Recognition of a DUF402 Domain-Containing Protein by a Nanobody

The starting design was a nanobody modelled against a DUF402 domain-containing protein from Georgenia yuyongxinii.

Target: MNLTSEVRHPGGYAHWQGTTYEATGARGLVRLIASQEDSPGPQWHRGLDRRGHTEYTLIVPLADVDWWIHVSVDATWEGLDFQLMRLESDGLVSGYLDDRGLTSAHDVTAEQQGGWLKRVDRGEVHLGVPLECLANLRETVTDSKASALQDR

Starting nanobody: QVQLVESGGGLVQTGGSLRLSCAASGRITSIFLFGWFRQAPGKEREFVSSIMWGGDLTFYANSVKGRFTISRDNAKNTVYLQMNSLKAEDTAVYYCAAVKVTTVSYNVPDDYDYWGQGTQVTVSS

The predicted pose of the binder on its target:
């Protein structure tokens, strides 16, 4: 099963002028992101993403987007709560693992599954594993435009 | 208060097509998502597809992707499910559902507040 065909990549999305883009934002403004080779138009700023791929950005008023949502993906891994953050190019998915109940046996399990488990600063635990190793996969959608308008 | 009424179910042969309709009435202007769910005998209700009422954003279960298409007609307050290339495993009662809250696990039945009565789809031979 391919996450790009069943589960949207976690993050923000907005629909602007007939097209859906990845999106982030602050009150009143939405930053549209197009990860593609060709510019969507002359107003777009060309740059590179964290992996060196071409990316275009454009900032538009919140009022100009038709809708703006956030997608989050949660699951469990070996009985621990997992928040999926990224689809990796190597076929793994990665994200944050709840550390309540975490033991050194989990590090071994992650490696046996072809993945990895890392403990980082401030007590965060990151996990990368094949998608088929996750259970109870759940996608949640939040209306980011409605939330931003409520602050008025 | 939202009322949902499904129609368009029936008996169809494997490989055939059906189009389901969900007519919505009442206070529907604040609906966030409409969804289609189905329940086969002896099984839990399972997610089929959902659509944002205010936009073109759609979601599909992996088992129906490429075969089913959800759509809406805001002027008629109606959501549709076009079902093509039907298989025996698509046999179920199909339910339309809706939710107003703006943070939803779109594929979880308990997250939807309004439900129709269901329409039977039977795929044979």
């Amino acid at each position: 099963m391919n996450l790009t065909s069943e589960v949207r990549h976690p993050g923000g999305y907005a629909h602007w002028q007939g097209t859906t883009y990845e999106a982030t934002g602050a009150r009143g403004l939405v930053r549209l992101i197009a990860s593609q080779e060709d510019s969507p138009g002359p107003q777009w700023h060309r740059g590179l993403d964290r992996r060196g791929h071409t990316e275009y950005t454009l900032i538009v008023p919140l009022a100009d987007v038709d809708w703006w949502i956030h997608v989050s993906v949660d699951a469990t891994w070996e009985g621990l709560d997992f928040q999926l953050m990224r689809l990796e190019s190597d076929g793994l998915v990665s994200g944050y693992l709840d550390d309540r109940g975490l033991t050194s046996a989990h590090d071994v399990t992650a490696e046996q599954q072809g993945g990895w488990l890392k403990r980082v600063d401030r007590g965060e635990v990151h996990l990368g594993v094949p998608l088929e190793c996750l259970a109870n996969l759940r996608e949640t959608v939040t209306d980011s435009k409605a939330s931003a308008l409520q602050d008025r | 208060q939202v009322q949902l009424v499904e129609s368009g179910g029936g008996l169809v042969q494997t490989g055939g097509s059906l189009r389901l309709s969900c007519a919505a009435s009442g206070r529907i202007t604040s609906i966030f998502l409409f969804g289609w769910f189905r329940q086969a005998p002896g099984k839990e209700r399972e997610f089929v597809s959902s659509i944002m009422w205010g936009g073109d954003l759609t979601f599909y279960a992996n088992s129906v992707k490429g075969r089913f298409t959800i759509s809406r007609d805001n002027a008629k307050n109606t959501v549709y499910l076009q079902m093509n290339s039907l298989k025996a495993e698509d046999t179920a009662v199909y339910y339309c559902a809706a939710v107003k809250v703006t943070t939803v696990s779109y594929n979880v039945p308990d997250d939807y507040d309004y439900w129709g009565q269901g329409t039977q789809v039977t795929v044979s031979s």

Residues are numbered sequentially along each chain, without an antibody scheme. All structures and changes in binding were computed, not measured.

The nanobody's CDR3 lay along the target strand from Arg138 to Asp143, hydrogen bonding through both backbone and side chains. CDR1 Phe32 and CDR2 Phe59 rested on target Val141, CDR2 Met52 and Leu57 covered target Trp67, and framework Asn62 and Lys65 reached target Glu6 and Ser5. Each mutant was built from and compared with the template, the best design so far.

1. The sequence containing L57M+T103D+Y106F was predicted to bind far more loosely and had no reliable pose. In the template, Leu57 lay against target Trp67 and Ile69, while Thr103 and Tyr106 hydrogen bonded to target Thr142 and Glu139. Phenylalanine lacks tyrosine's hydroxyl, and aspartate brought charge to an acidic strand; either could have contributed.

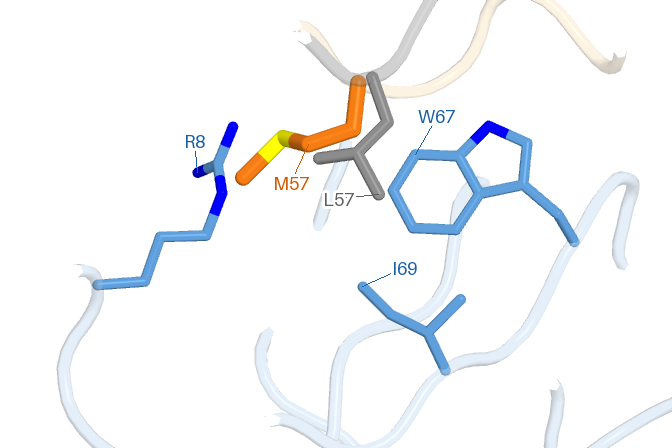
L57M (old side chain gray, new orange) overlaid on the template pose, with target Arg8, Trp67 and Ile69 in blue. Here and below, any dashes link polar atoms that lie close in one sampled model; the text counts only contacts that most of the models share.

2. Modelling suggested that F32I+L57I greatly loosened binding, leaving no dependable placement. Phe32 had packed against target Val141 and Asp143. Both replacements were hydrophobic, so the loss of a flat ring, or branching close to the backbone, may have spoiled the fit.

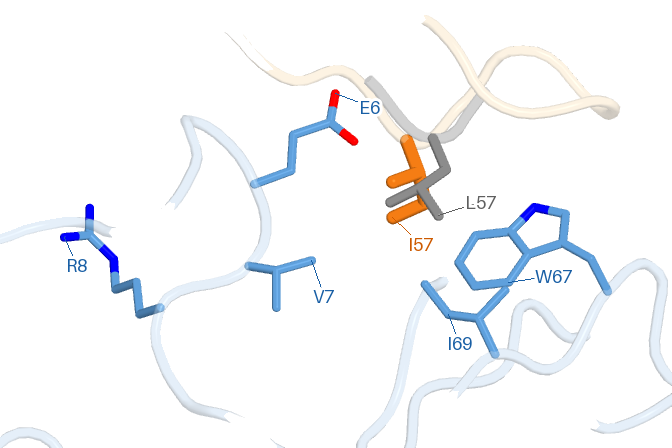
L57I with target Arg8, Trp67 and Ile69.

3. As a result of G54N+D111E+D113S, predicted affinity increased, and this mutant became the template. None of the three positions had held a steady contact. Afterwards CDR2 Asn54 only grazed target Asp66, and CDR3 Glu111 and Ser113 still had no stable partner, so contacts did not explain the gain.

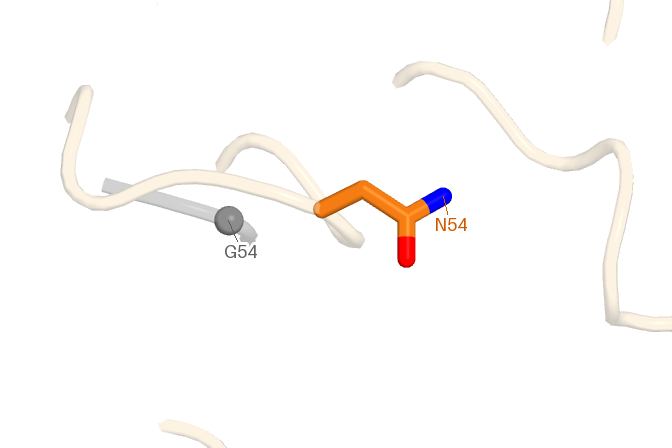
G54N, with no target residue close enough to draw.

4. For predicted binding, L57N+T102S was roughly neutral, and the template stayed. Asn57 packed against target Trp67 and Ile69 as leucine had, suggesting that this site tolerated a polar group of similar shape. Ser102 kept the backbone hydrogen bond to target Asp143 but lost the packing. Among possible compensations, binder Asn107 bonded to the backbone of target Leu137.

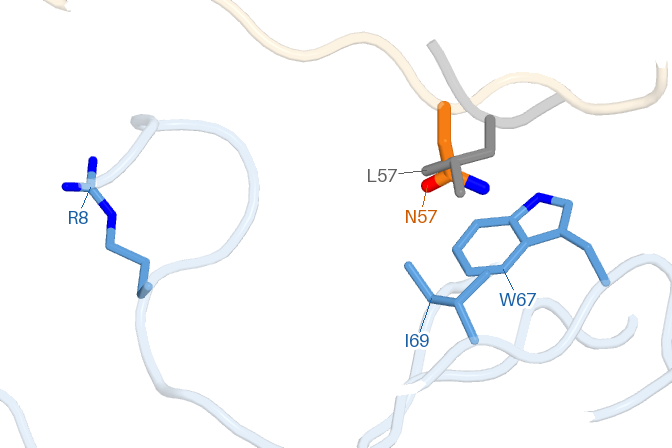
L57N with target Arg8, Trp67 and Ile69.

5. The mutant carrying L57R+F59E+T102M was expected to bind much more loosely, and its position was uncertain. Leu57 and Phe59 had covered target Trp67, Ile69 and Val141, and Thr102 had met target Asp143. Placing two charges against nonpolar surface probably cost hydration without returning good packing.

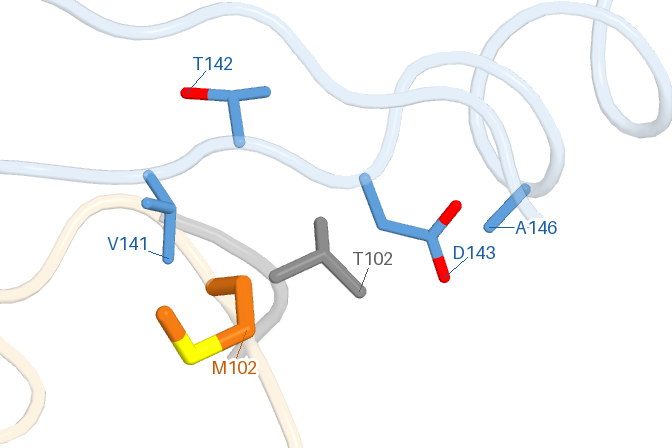
T102M overlaid on the template pose, with target Val141, Thr142, Asp143 and Ala146.

6. The calculations indicated that F32P+S105T sharply weakened binding, with no credible complex. Proline removed the ring beside target Val141 and constrained CDR1. Threonine retained the hydroxyl of Ser105, which had hydrogen bonded to target Arg138 and Thr140, but its extra methyl may have crowded the strand.

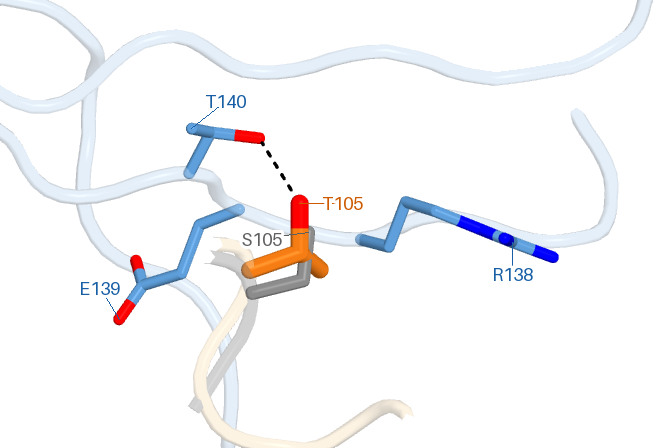
S105T with target Arg138, Glu139 and Thr140.

7. With F32N+S105E, computed affinity fell steeply and no clear pose emerged. Asparagine offered target Val141 little nonpolar surface. Glutamate might in principle have paired with target Arg138, but it was much larger than serine and also neighboured target Glu139.

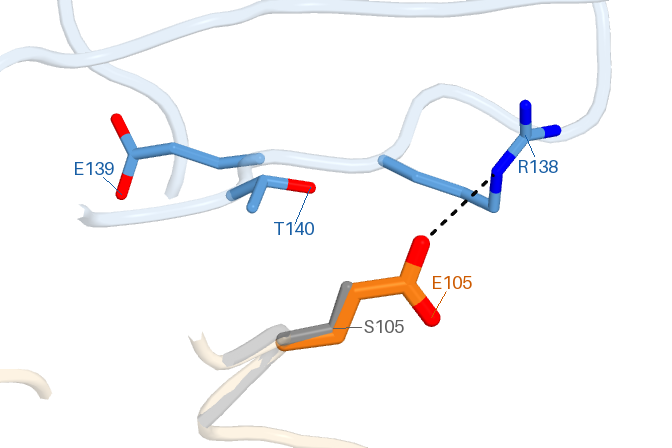
S105E with target Arg138, Glu139 and Thr140.

8. In the prediction, F32Y+F59I+Y106Q was strongly detrimental, and the nanobody could not be placed reliably. All three original rings had packed on target Val141. Removing two and adding a hydroxyl to the third plausibly dismantled this aromatic cluster.

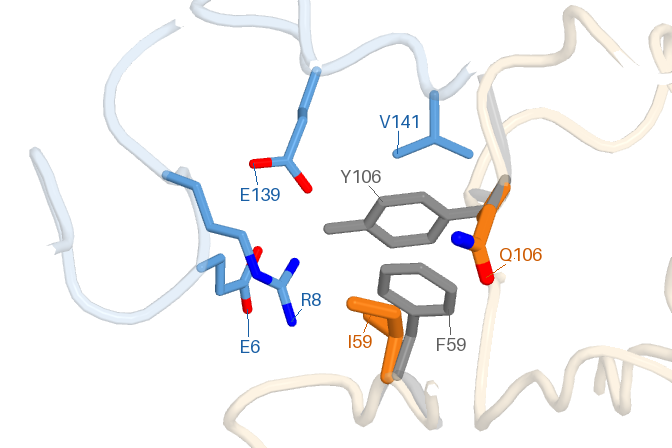
Y106Q and F59I overlaid on the template pose, with target Glu6, Arg8, Glu139 and Val141.

9. The sequence containing T102R+S105G was predicted to bind more tightly and became the template. Arg102 kept threonine's backbone hydrogen bond and packing with target Asp143 and added a salt bridge, a natural match for that carboxylate. Gly105 gave up serine's hydrogen bonds and only brushed the strand, while binder Thr103 and Val108 gained packing on target Thr142 and Arg138. The salt bridge was a likely, though not isolated, source of the gain.

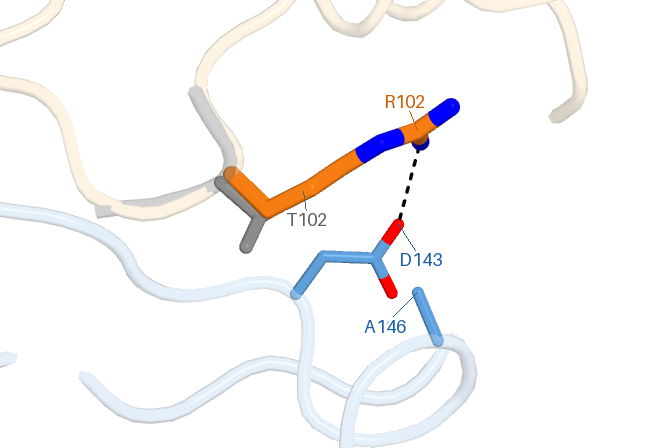
T102R with target Asp143 and Ala146.

10. The model suggested that T29S+S30D+V99T loosened binding. These CDR1 and CDR3 positions had no steady target contact before or after. Nevertheless, binder Asp56 lost a backbone hydrogen bond to target Asp66, along with the close approach of their like charges, and binder Phe59 left target Arg8. The effect was presumably indirect.

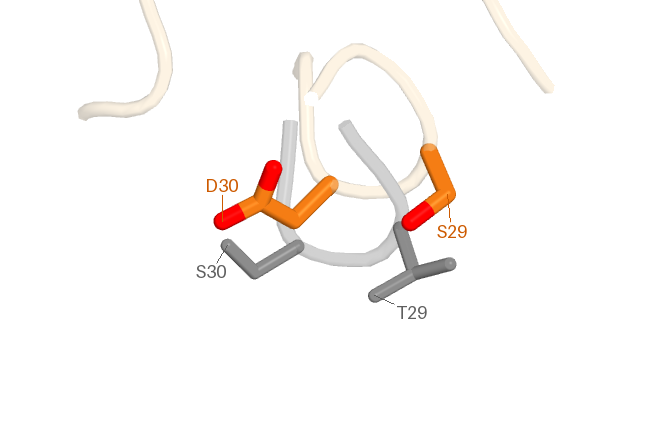
T29S and S30D, with no target residue close enough to draw.

11. Following V99T+G105S, predicted affinity decreased. Ser105 regained hydrogen bonds to target Arg138 and Thr140, but binder Glu111 lost a salt bridge that it made with Arg138 in the template. Thr99 remained out of contact. V99T had now appeared in two weaker predictions, making it a suspect.

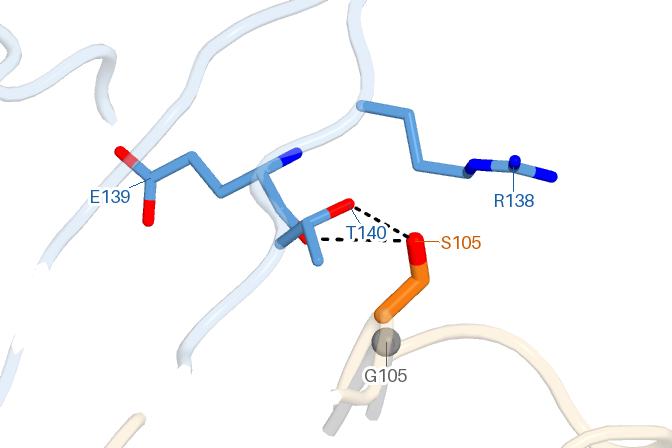
G105S with target Arg138, Glu139 and Thr140.

12. For computed binding, F32R+D56G+F59T was highly detrimental and gave no trustworthy pose. Arginine might have complemented target Asp143, and glycine removed a like charge near target Asp66. Any such benefit was probably outweighed by the loss of two rings from target Val141.

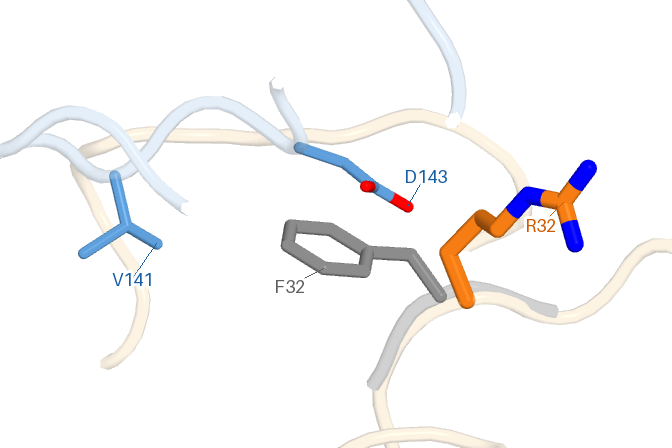
F32R overlaid on the template pose, with target Val141 and Asp143.

13. The mutant carrying G55P+Y106R was expected to bind far more loosely, with its placement unresolved. Gly55 had only skimmed target Asp66 and Trp67, but proline could have distorted CDR2. Arginine suited target Glu139 in charge, yet could hardly reproduce tyrosine's ring against target Val141.

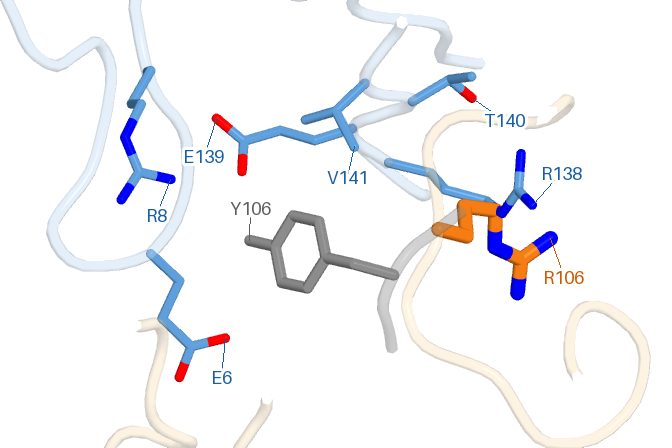
Y106R overlaid on the template pose, with target Arg138, Glu139, Thr140 and Val141.

14. Modelling indicated that T103F+Y106V+V108W greatly weakened binding and yielded no convincing complex. The first two substitutions removed hydroxyls from positions that had bonded to target Thr142 and Glu139, and the third put a bulky indole where valine had met target Arg138. Extra hydrophobic surface apparently could not replace these specific fits.

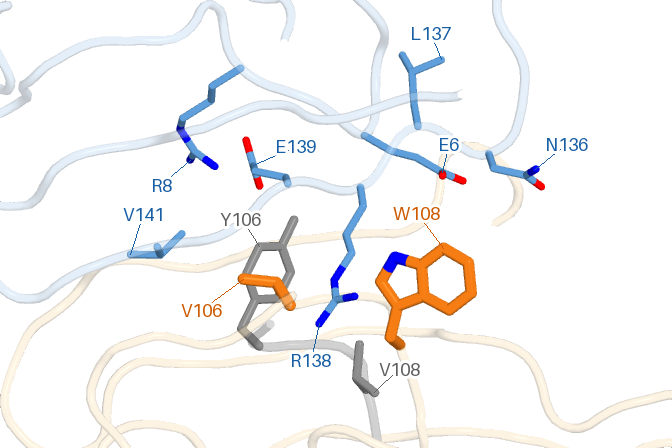
Y106V and V108W with target Leu137, Arg138, Glu139 and Val141.

15. As a result of L57F+G105R+V108L, predicted affinity dropped sharply and the pose became uncertain. All three side chains grew, one beside target Trp67 and Ile69 and two beside target Arg138. Crowding was plausible, as was repulsion between Arg105 and that target arginine.

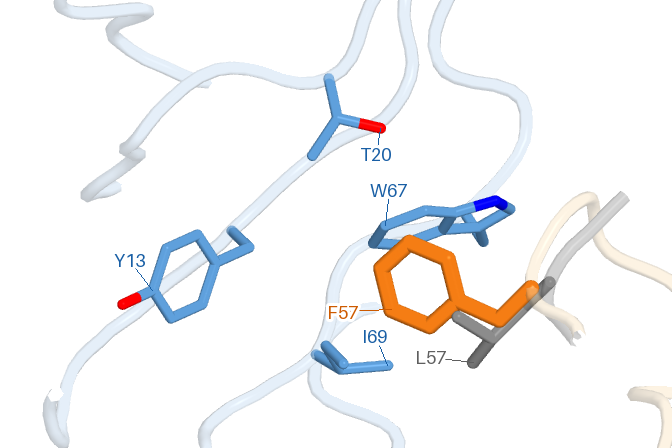
L57F overlaid on the template pose, with target Tyr13, Thr20, Trp67 and Ile69.

16. In the prediction, T29S+G105S was about neutral, and the template was retained. Ser29 made no steady contact. Ser105 packed on target Arg138 and bonded to target Thr140, while binder Glu111 again lost its salt bridge. Serine and glycine thus seemed nearly interchangeable here, pointing further to Arg102 for the gain in mutant 9 and to V99T for the loss in mutant 11.

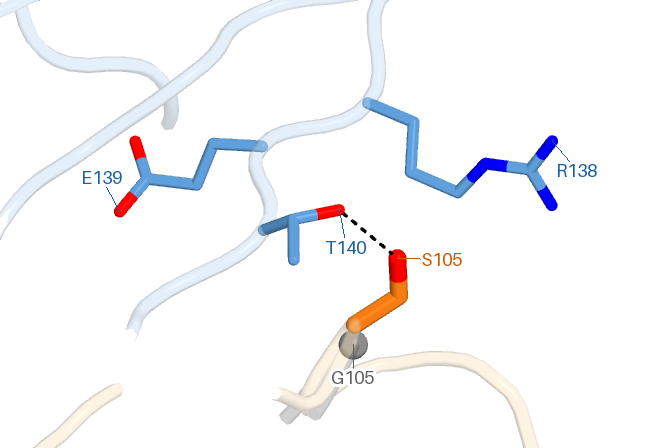
G105S with target Arg138, Glu139 and Thr140.

17. The sequence containing F32L+D56S was predicted to bind much more loosely, in a shifted pose. Leu32 scarcely reached target Val141, and Ser56 packed on target Trp67 instead of bonding to Asp66. Binder Arg102 lost its salt bridge to target Asp143 and gained a hydrogen bond to target Gln150, while binder Phe59 left target Arg8. Leucine may have been too small to hold the original arrangement.

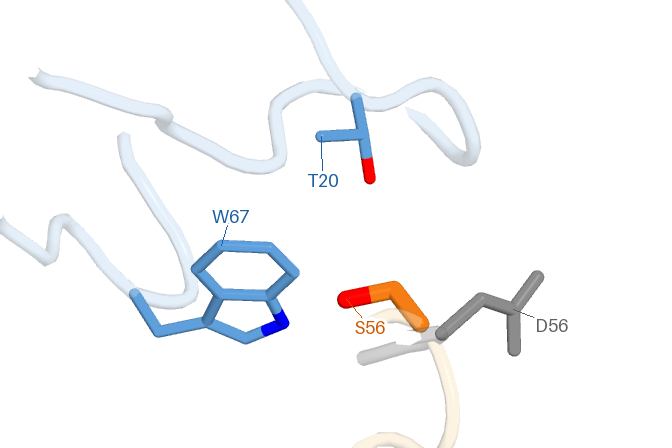
D56S with target Thr20 and Trp67, the old binder overlaid on the new pose.

18. The calculations suggested that V104P+Y106D severely loosened binding, leaving no reliable pose. Val104 had paired backbone to backbone with target Val141, and proline has no amide hydrogen to donate. Aspartate removed the Tyr106 ring and set a negative charge near target Glu139.

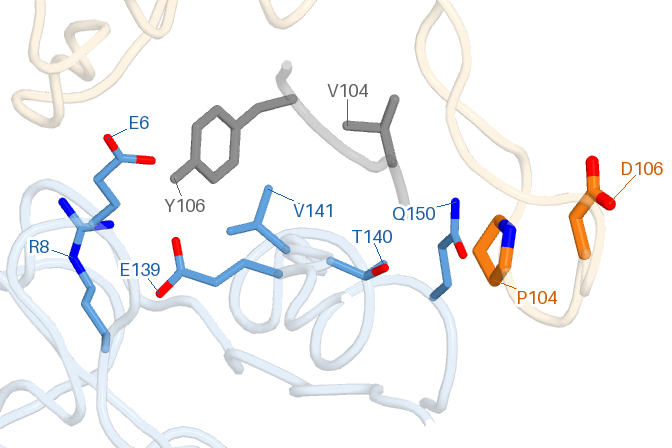
Y106D and V104P overlaid on the template pose, with target Glu139, Thr140 and Val141.

The best design was mutant 9, carrying G54N+T102R+S105G+D111E+D113S. It was predicted to bind far better than the starting nanobody, although its interface was modelled with only moderate confidence.

Final nanobody: QVQLVESGGGLVQTGGSLRLSCAASGRITSIFLFGWFRQAPGKEREFVSSIMWNGDLTFYANSVKGRFTISRDNAKNTVYLQMNSLKAEDTAVYYCAAVKVRTVGYNVPDEYSYWGQGTQVTVSS

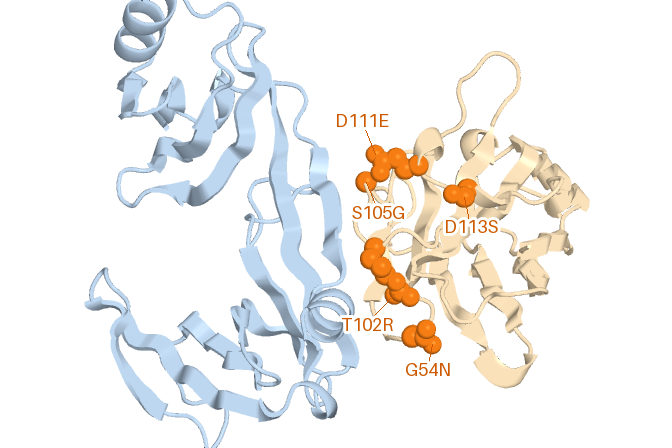
The final complex, with the target pale blue, the binder pale orange and side chains that differ from the start as orange spheres.

The predictions favored a CDR3 that followed the target strand, with backbone hydrogen bonds from positions 102 and 104, threonine at 103 for target Thr142, and compact valine at 108 beside target Arg138. They favored arginine at 102 opposite target Asp143 and glycine or serine at 105. Glu111 paired with target Arg138, though that bridge appeared dispensable.

Around target Val141 they favored Phe32, Phe59 and Tyr106, the last also bonding to target Glu139. Every mutant that altered one of these was predicted to bind far worse, although each carried other substitutions too. Against target Trp67 and Ile69, position 57 accepted leucine or similarly shaped asparagine. The predictions argued against disturbing the three rings, adding bulk or proline along the strand, placing charges on the nonpolar patches, and assuming that residues out of contact, such as Val99, could be changed freely.